# Nanobody variants against a B box-type domain-containing protein

The surface covered by the nanobody combined helical side chains, short strands bearing tyrosine, leucine and glycine, and loops with cysteines and charged residues. It belonged to a B box-type domain-containing protein from Sulfolobaceae, of which the sequence below may represent a single domain.

Target sequence: MKRRINGLKNLCEICESKEAKFTCKICKRHVCEGDYNKEKQICKVCEMTLCQICKKNLSLGYCEKCGRLICDECTGYFDGAKRICKECLRIISSTSEA

Starting nanobody (VHH): EVQLVESGGGVVQPGGSLRLSCAASGFTISDYLMYWYRQAAGIERELIASITPTGPTRYVDSVKGRFTISRDNSENTMYLQMNSLRAEDTGLYYCAALRFRGRGPGDTYWGQGTLVTVSS

The two are predicted to dock like this:
Amino acid sequence: MKRRINGLKNLCEICESKEAKFTCKICKRHVCEGDYNKEKQICKVCEMTLCQICKKNLSLGYCEKCGRLICDECTGYFDGAKRICKECLRIISSTSEA
Amino acid sequence: EVQLVESGGGVVQPGGSLRLSCAASGFTISDYLMYWYRQAAGIERELIASITPTGPTRYVDSVKGRFTISRDNSENTMYLQMNSLRAEDTGLYYCAALRFRGRGPGDTYWGQGTLVTVSS
């Protein structure tokens, strides 16, 4: 990855107003202290986009039924375009079988 | 360049209604998840409503039945209709947009917020 800021002050890639002091271990953004979770070593954008079911992995998409952000492990159906989470898939399958 | 601009905030009595708008420029919202957040004084920012590109919506329990999120892709604008407002709904309301690119979070954008005050 080539440098993202050259000849500029090293500004936070989220707020763009404070000096970047940390690097997110997931997305590699350079961010200020206020936009960084030191315990998890990730920026607030990655923290915000964690899977809304397991709260452990980053989301790869959203559930077409409930709208939650979901990772691969919480995805029950994926056809390359649409995802349905495991919880919603079980509900749909139960209803359809009635 | 890329902007999300909220509008429609103001002062309203309890029980009243407001409609917030989130106008996007520099990108089209059609492929984005759209979000409303709010932040009251002394409280962490909370996600209160979301709408996917294909229609499904989510709400936190405290606003269900009172707030309705919607989108108009032809106007490149998202809305929040807020009814039966309560003092607890006072806060700064932000919109946000997210689109996934293959793997990972993809493109994210945030607005600056519009203030809603519910007071007698």

All structures and changes in binding described here were predicted by computation, and none was observed experimentally. Each variant was made from, and compared with, the best design so far, termed the incumbent. Mutations always refer to the binder, whose three recognition loops are CDR1, CDR2 and CDR3.

## The binder loops across the target's strands and helix

L33K placed a lysine in CDR1, where the binder's leucine had rested against target Tyr62. The variant was predicted to bind far worse. It could not be placed reliably on the target, but a charge was plausibly costly at a site that had held a nonpolar contact.

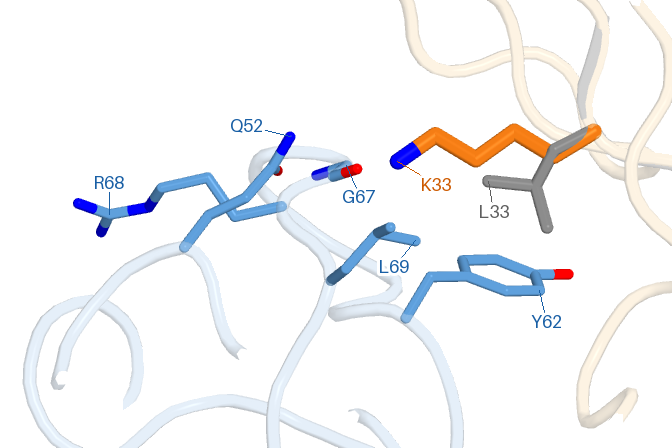
L33K laid onto the earlier design's pose, with the old side chain in gray, the new one in orange and target residues, including Tyr62 and Leu69, in blue. Dashes in these pictures mark polar contacts in a single prediction; the text goes by what most predictions agree on, which may be fewer bonds.

In CDR3, L98S exchanged a leucine that touched target Leu69 for a small polar residue. This variant underperformed in silico. No dependable binding geometry emerged, so the loss of hydrophobic contact remained only a likely explanation.

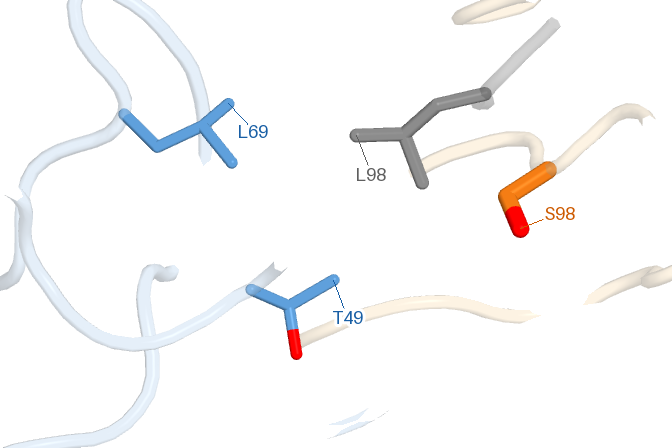
L98S beside target Thr49 and Leu69.

T54F, R58A and G104Y were introduced together. Binder Thr54 had hydrogen-bonded to target Glu64, binder Arg58 had lain against target Gly67 and Arg68, and binder Gly104 had grazed target Ser59 and Leu60. The combination came out behind in the prediction. Its placement was uncertain, and no single mutation could be blamed.

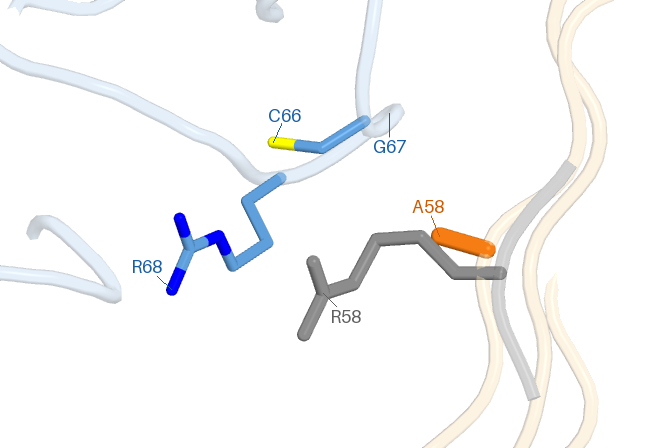
R58A with target Cys66, Gly67 and Arg68.

F100V shortened a CDR3 side chain that had spanned target Ser59, Leu60, Gly61 and Leu69. The mutation was predicted to be deleterious. Although the new contacts could not be assigned, valine may have been too short to reach across this patch.

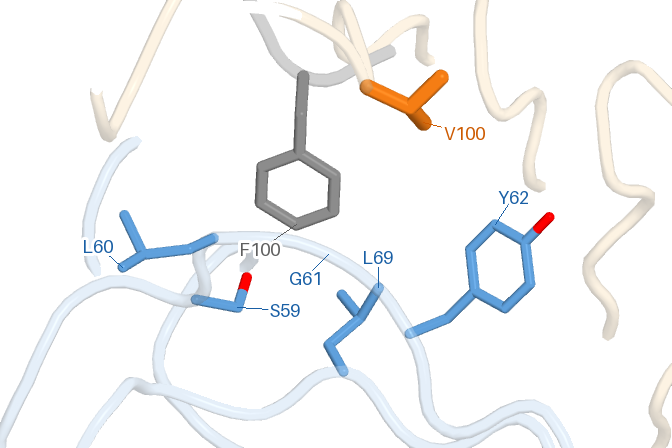
F100V near target Ser59, Leu60, Gly61 and Leu69.

T108A trimmed a CDR3 threonine that had only brushed target Arg29 and Val45. The variant was expected to be a stronger binder and became the incumbent. The alanine made no persistent contact itself, but binder Tyr35 gained target Met48, and binder Leu98 traded target Leu69 for Met48 and Thr49. Binder Pro56 loosened from target Lys65. The smaller side chain may have let its neighbors settle against the target helix.

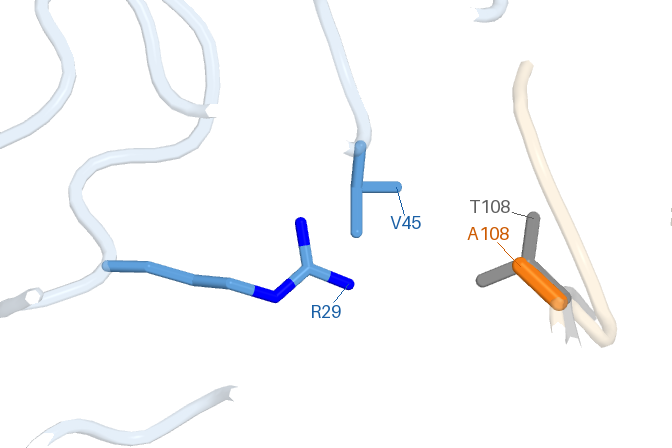
T108A alongside target Arg29 and Val45.

## CDR2 and its neighbors along target Tyr62 to Arg68

One variant combined D31K, P56N and R58Q. Binder Asp31 had lacked a stable partner, binder Pro56 had skimmed the target from Glu64 to Gly67, and binder Arg58 had leaned on target Arg68 despite their like charges. The set was predicted to bind worse. The new asparagine hydrogen-bonded to the backbone of target Glu64, and the glutamine to target Gln52 and the Gly67 backbone, while binder Thr54 lost its bond to target Glu64. The added bonds apparently did not compensate for what was given up.

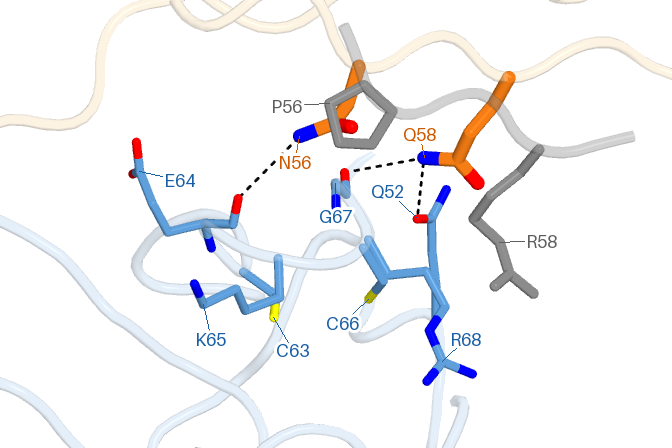
R58Q and P56N with target Gln52, Glu64, Gly67 and Arg68.

R58D reversed the charge of the binder arginine lying against target Arg68. The result was expected to be a weaker binder. Aspartate formed no lasting contact, let alone a salt bridge, which suggested that reach mattered more here than relief of charge repulsion.

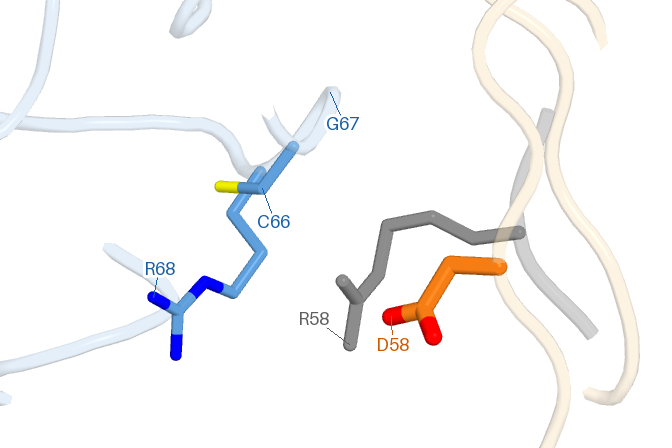
R58D near target Cys66, Gly67 and Arg68.

P56V replaced the CDR2 proline that sat loosely over target Glu64 to Gly67. It came out ahead in the prediction and was carried forward with T108A. Valine fitted against target Cys66 and Gly67, and binder Arg58 also engaged that glycine. A branched side chain without proline's backbone constraint probably followed this turn more closely.

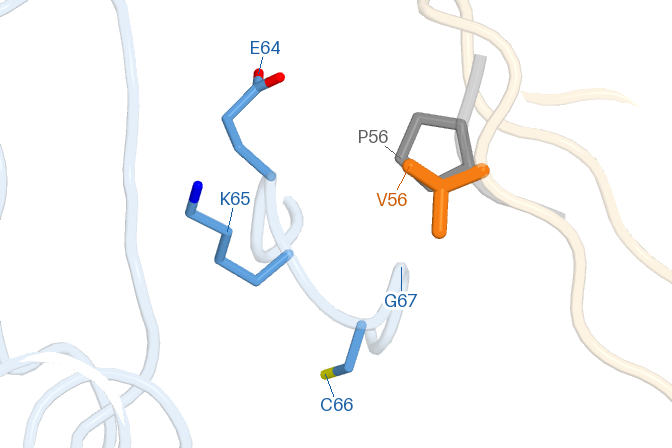
P56V beside target Glu64, Lys65, Cys66 and Gly67.

T52Y, P53I and L98T altered two loops at once. Binder Thr52 and Pro53 had both met target Tyr62, the threonine also touching target Gly67, while binder Leu98 had covered target Met48 and Thr49. The variant underperformed by a wide margin in silico and yielded no trustworthy arrangement. Crowding around the target tyrosine and reduced helix contact were both possible causes.

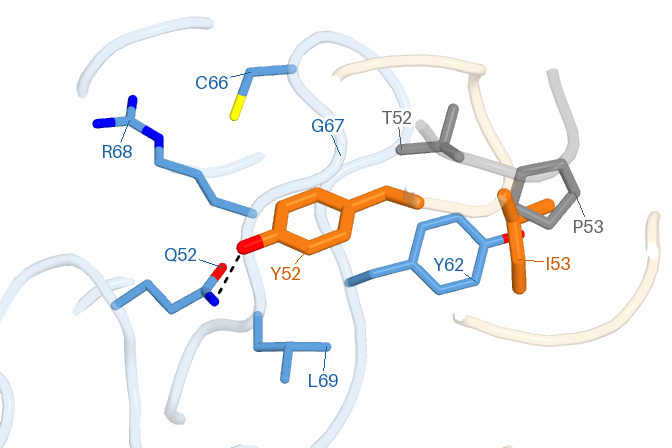
T52Y and P53I with target residues including Tyr62 and Gly67.

L33A cut back the CDR1 leucine, which in the incumbent bridged target Tyr62 and Leu69. Binding was predicted to be worse. Alanine held neither contact, and binder Pro105 lost target Val45. Together with the lysine result, this pointed to a need for nonpolar bulk at binder position 33.

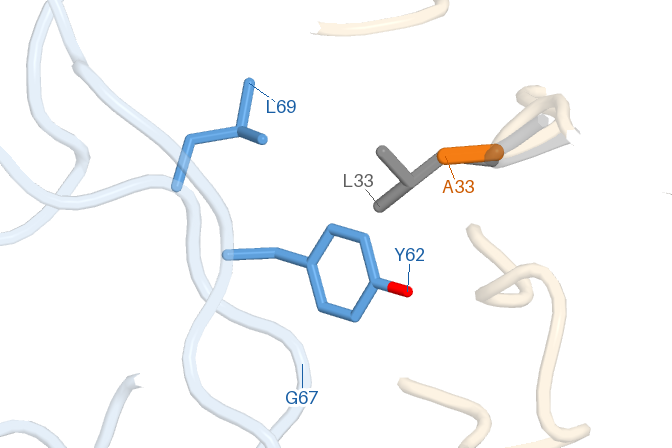
L33A near target Tyr62, Gly67 and Leu69.

R58G removed the side chain that ran along target Gly67 and Arg68. The mutation was predicted to be strongly deleterious. Like aspartate, glycine kept no consistent hold on the target. The arginine's long chain therefore seemed to supply useful contact, and glycine may also have made the backbone too flexible.

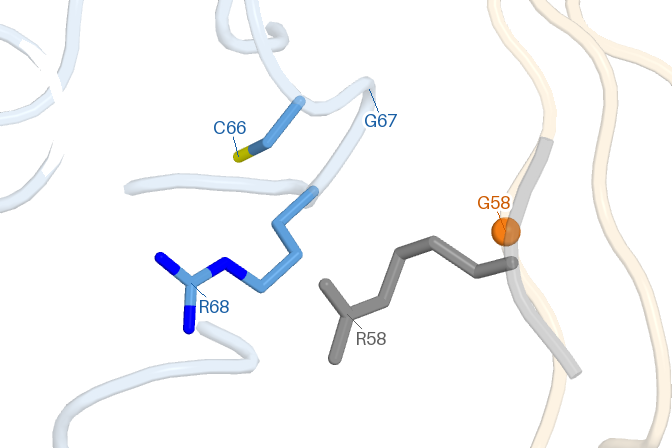
R58G alongside target Cys66, Gly67 and Arg68.

L33I, R58E and A96F changed the leucine on target Tyr62 and Leu69, the arginine on target Gly67 and Arg68, and an alanine at the edge of target Met48. This variant came out far behind in the prediction. Without a reliable model of the complex, the effects of altered branching, reversed charge and added bulk could not be separated.

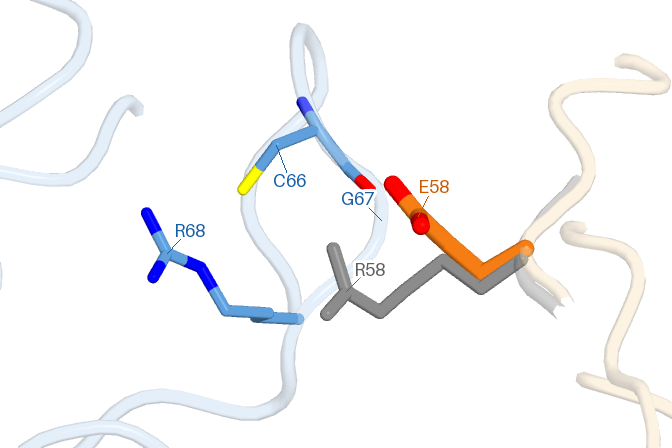
R58E laid onto the earlier design's pose, with target Cys66, Gly67 and Arg68.

## The target Glu64 edge and the surface beneath CDR3

T54S, F100L and G104K were applied jointly. In the incumbent, binder Thr54 only lightly touched target Tyr62 and Glu64, binder Phe100 covered target Ser59 to Gly61 and Leu69, and binder Gly104 grazed target Leu60. The variant outperformed the incumbent in silico, and all three mutations were kept. Serine hydrogen-bonded to target Glu64, leucine retained the phenylalanine's partners except target Leu60, and lysine brushed target Thr49 and Leu58. Binder Val56, Arg58 and Pro105 gained target Glu64, Cys66 and Cys46, respectively, while binder Leu98 lost target Thr49 and binder Pro105 lost target Val45. A closer fit of CDR2 may have contributed, but this variant alone could not apportion the credit.

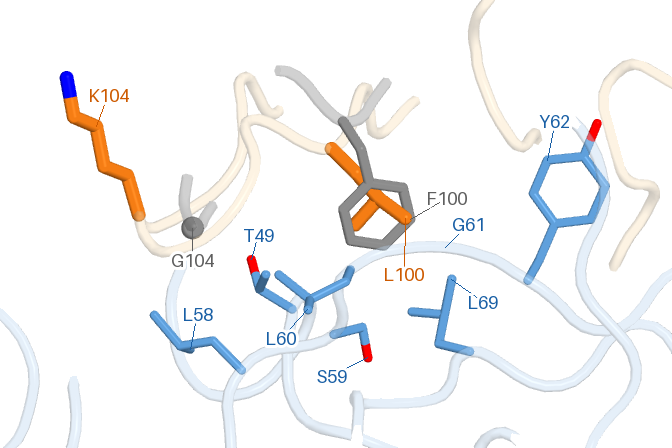
F100L and G104K with target Thr49, Leu58, Ser59, Gly61 and Leu69.

S54I removed the hydroxyl from the binder residue bonded to target Glu64. The variant was expected to be a weaker binder. Isoleucine lay against target Tyr62 and Glu64, but the hydrogen bond disappeared, as did the contact of binder Val56 with that glutamate. Nonpolar contact seemed a poor substitute beside a carboxylate.

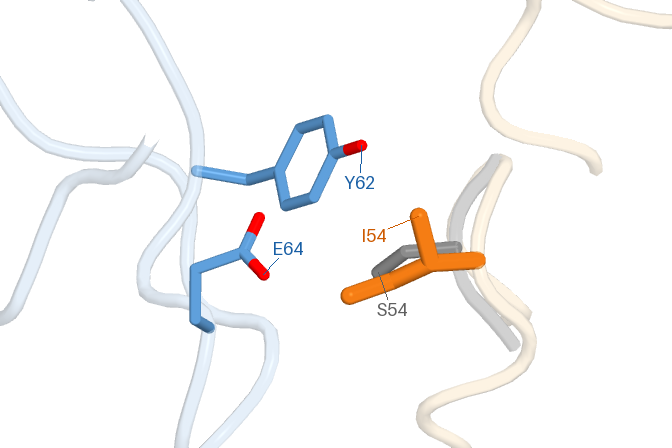
S54I beside target Tyr62 and Glu64.

A96G, P105I and A108S all fell in CDR3. Binder Ala96 had bordered target Met48, binder Pro105 had sat on target Cys27 and Cys46, and binder Ala108 had by then come to rest on target Val45. The variant was predicted to bind far worse. The nanobody shifted, with isoleucine meeting target Ser59 and neither the glycine nor the serine finding a stable partner. Binder Tyr37 gained target Met48, but CDR2 lost contacts with target Glu64 and Cys66, suggesting that changes in CDR3 could spread across the interface.

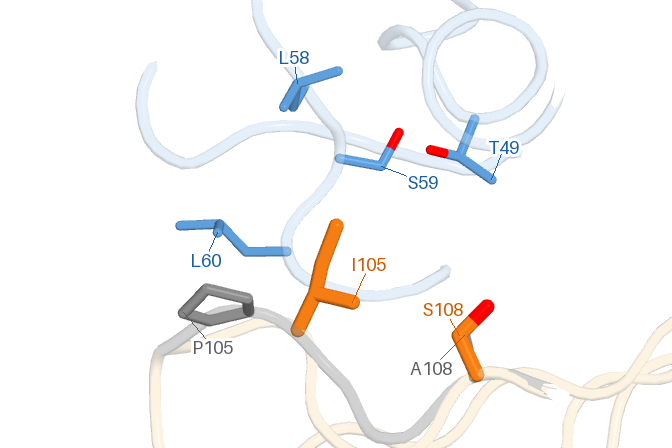
P105I and A108S, with the old binder laid onto the new pose, near target Thr49, Leu58, Ser59 and Leu60.

S54L put leucine in place of the serine that bonded to target Glu64. It underperformed severely in silico. Leucine made only glancing contact with target Tyr62 and Glu64, and binder Val56 lost that glutamate. Farther away, binder Arg103 lost target Leu60 and its salt bridge to target Asp72, while binder Arg45 approached the like-charged target Lys44. These wider changes might explain why leucine fared worse than isoleucine.

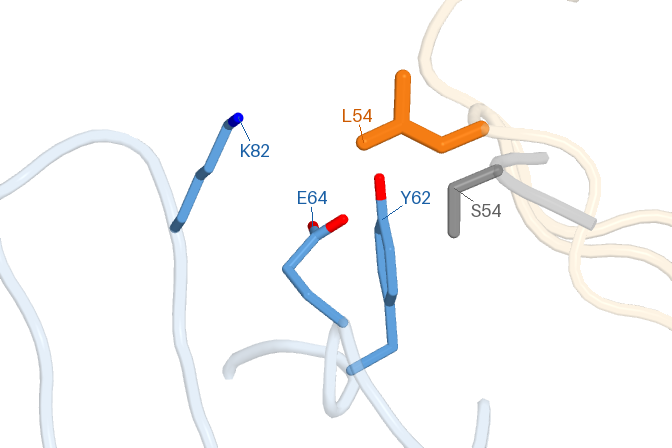
S54L with target Tyr62, Glu64 and Lys82.

T52M lengthened the CDR2 residue nestled against target Tyr62 and Gly67. The variant came out behind in the prediction. Methionine kept only the tyrosine, to which binder Ser54 gained a backbone hydrogen bond. However, binder Leu33 lost that tyrosine, and binder Val56 and Arg58 no longer rested on target Cys66. The longer side chain probably displaced its neighbors.

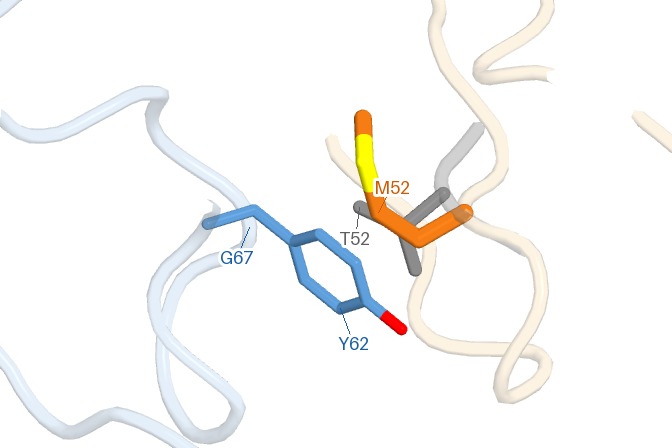
T52M near target Tyr62 and Gly67.

L100F restored the starting phenylalanine where leucine touched target Ser59, Gly61 and Leu69. The reversion was predicted to be deleterious. The ring regained target Leu60, and other CDR3 residues picked up target Thr49 and Leu69. Yet binder Val56 lost target Glu64 and Gly67, and binder Arg58 lost a hydrogen bond to the backbone of target Cys66. This isolated an advantage for leucine in this background, perhaps because it allowed both loops to seat together.

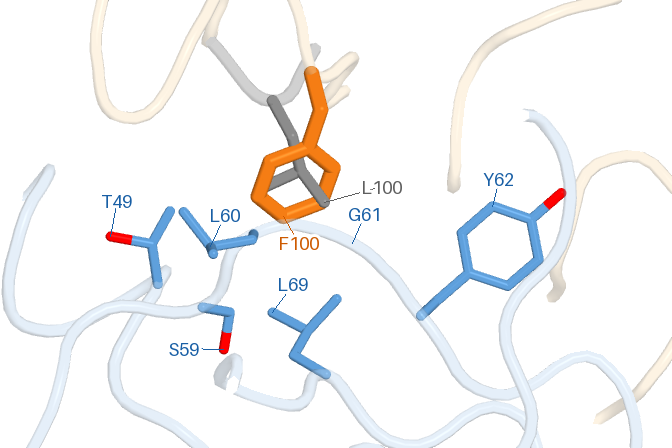
L100F alongside target Ser59, Leu60, Gly61 and Leu69.

S54L, K104G and P105I replaced the serine bonded to target Glu64, the lysine skimming target Thr49 and Leu58, and the proline on target Cys27 and Cys46. The combination was expected to be a much weaker binder. Leucine and glycine made only marginal contacts, and isoleucine none that persisted. Binder Arg58 lost its bond to target Cys66, and binder Leu100 lost target Leu69. Because S54L alone had caused a large predicted loss, the roles of the other two remained unclear.

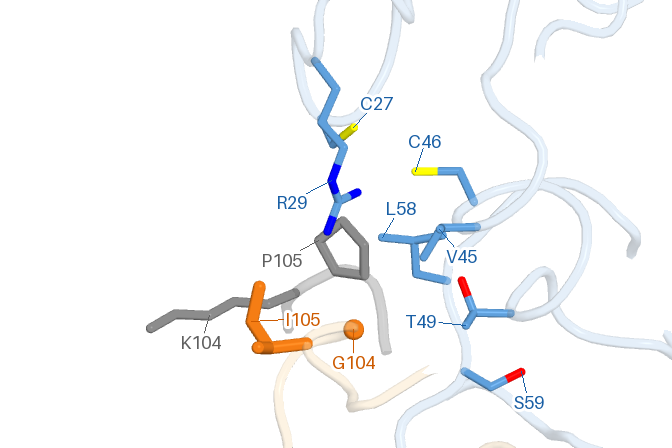
P105I and K104G with target Cys27, Cys46, Thr49 and Leu58.

## The interface as a whole

The best design carried T54S, P56V, F100L, G104K and T108A. It was predicted to bind far better than the starting nanobody, and its interface was modelled with confidence.

Final sequence: EVQLVESGGGVVQPGGSLRLSCAASGFTISDYLMYWYRQAAGIERELIASITPSGVTRYVDSVKGRFTISRDNSENTMYLQMNSLRAEDTGLYYCAALRLRGRKPGDAYWGQGTLVTVSS

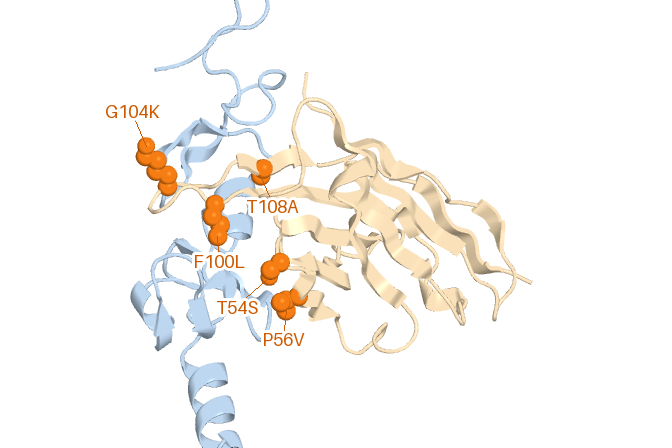
The whole final complex, with the target in pale blue, the binder in pale orange and side chains that differ from the start as orange spheres.

Around target Tyr62, the predictions favored a sizeable nonpolar side chain at binder position 33 and a compact one at 52, supplied by leucine and threonine next to binder Pro53. Along target Glu64 to Arg68, they favored a small hydrogen-bond donor at binder position 54, valine at 56 and the long arginine at 58, despite the nearby like charge.

In CDR3, the predictions preferred leucine at binder position 98 against target Met48, leucine at 100 over target Gly61 and Leu69, and a small alanine at 108 beside target Val45. The best model also paired binder Arg103 with target Asp72, set binder Pro105 on target Cys27 and Cys46, and placed binder Tyr35 and Trp110 against target Met48, although none of these was tested alone.

The binder changes that the predictions argued against were lysine or alanine at 33, added length at 52, hydrophobic bulk at 54, a shortened or acidic side chain at 58, a small polar residue at 98, and either valine or phenylalanine at 100. New local contacts repeatedly failed to help when CDR2 lost part of its hold on target Glu64 to Gly67.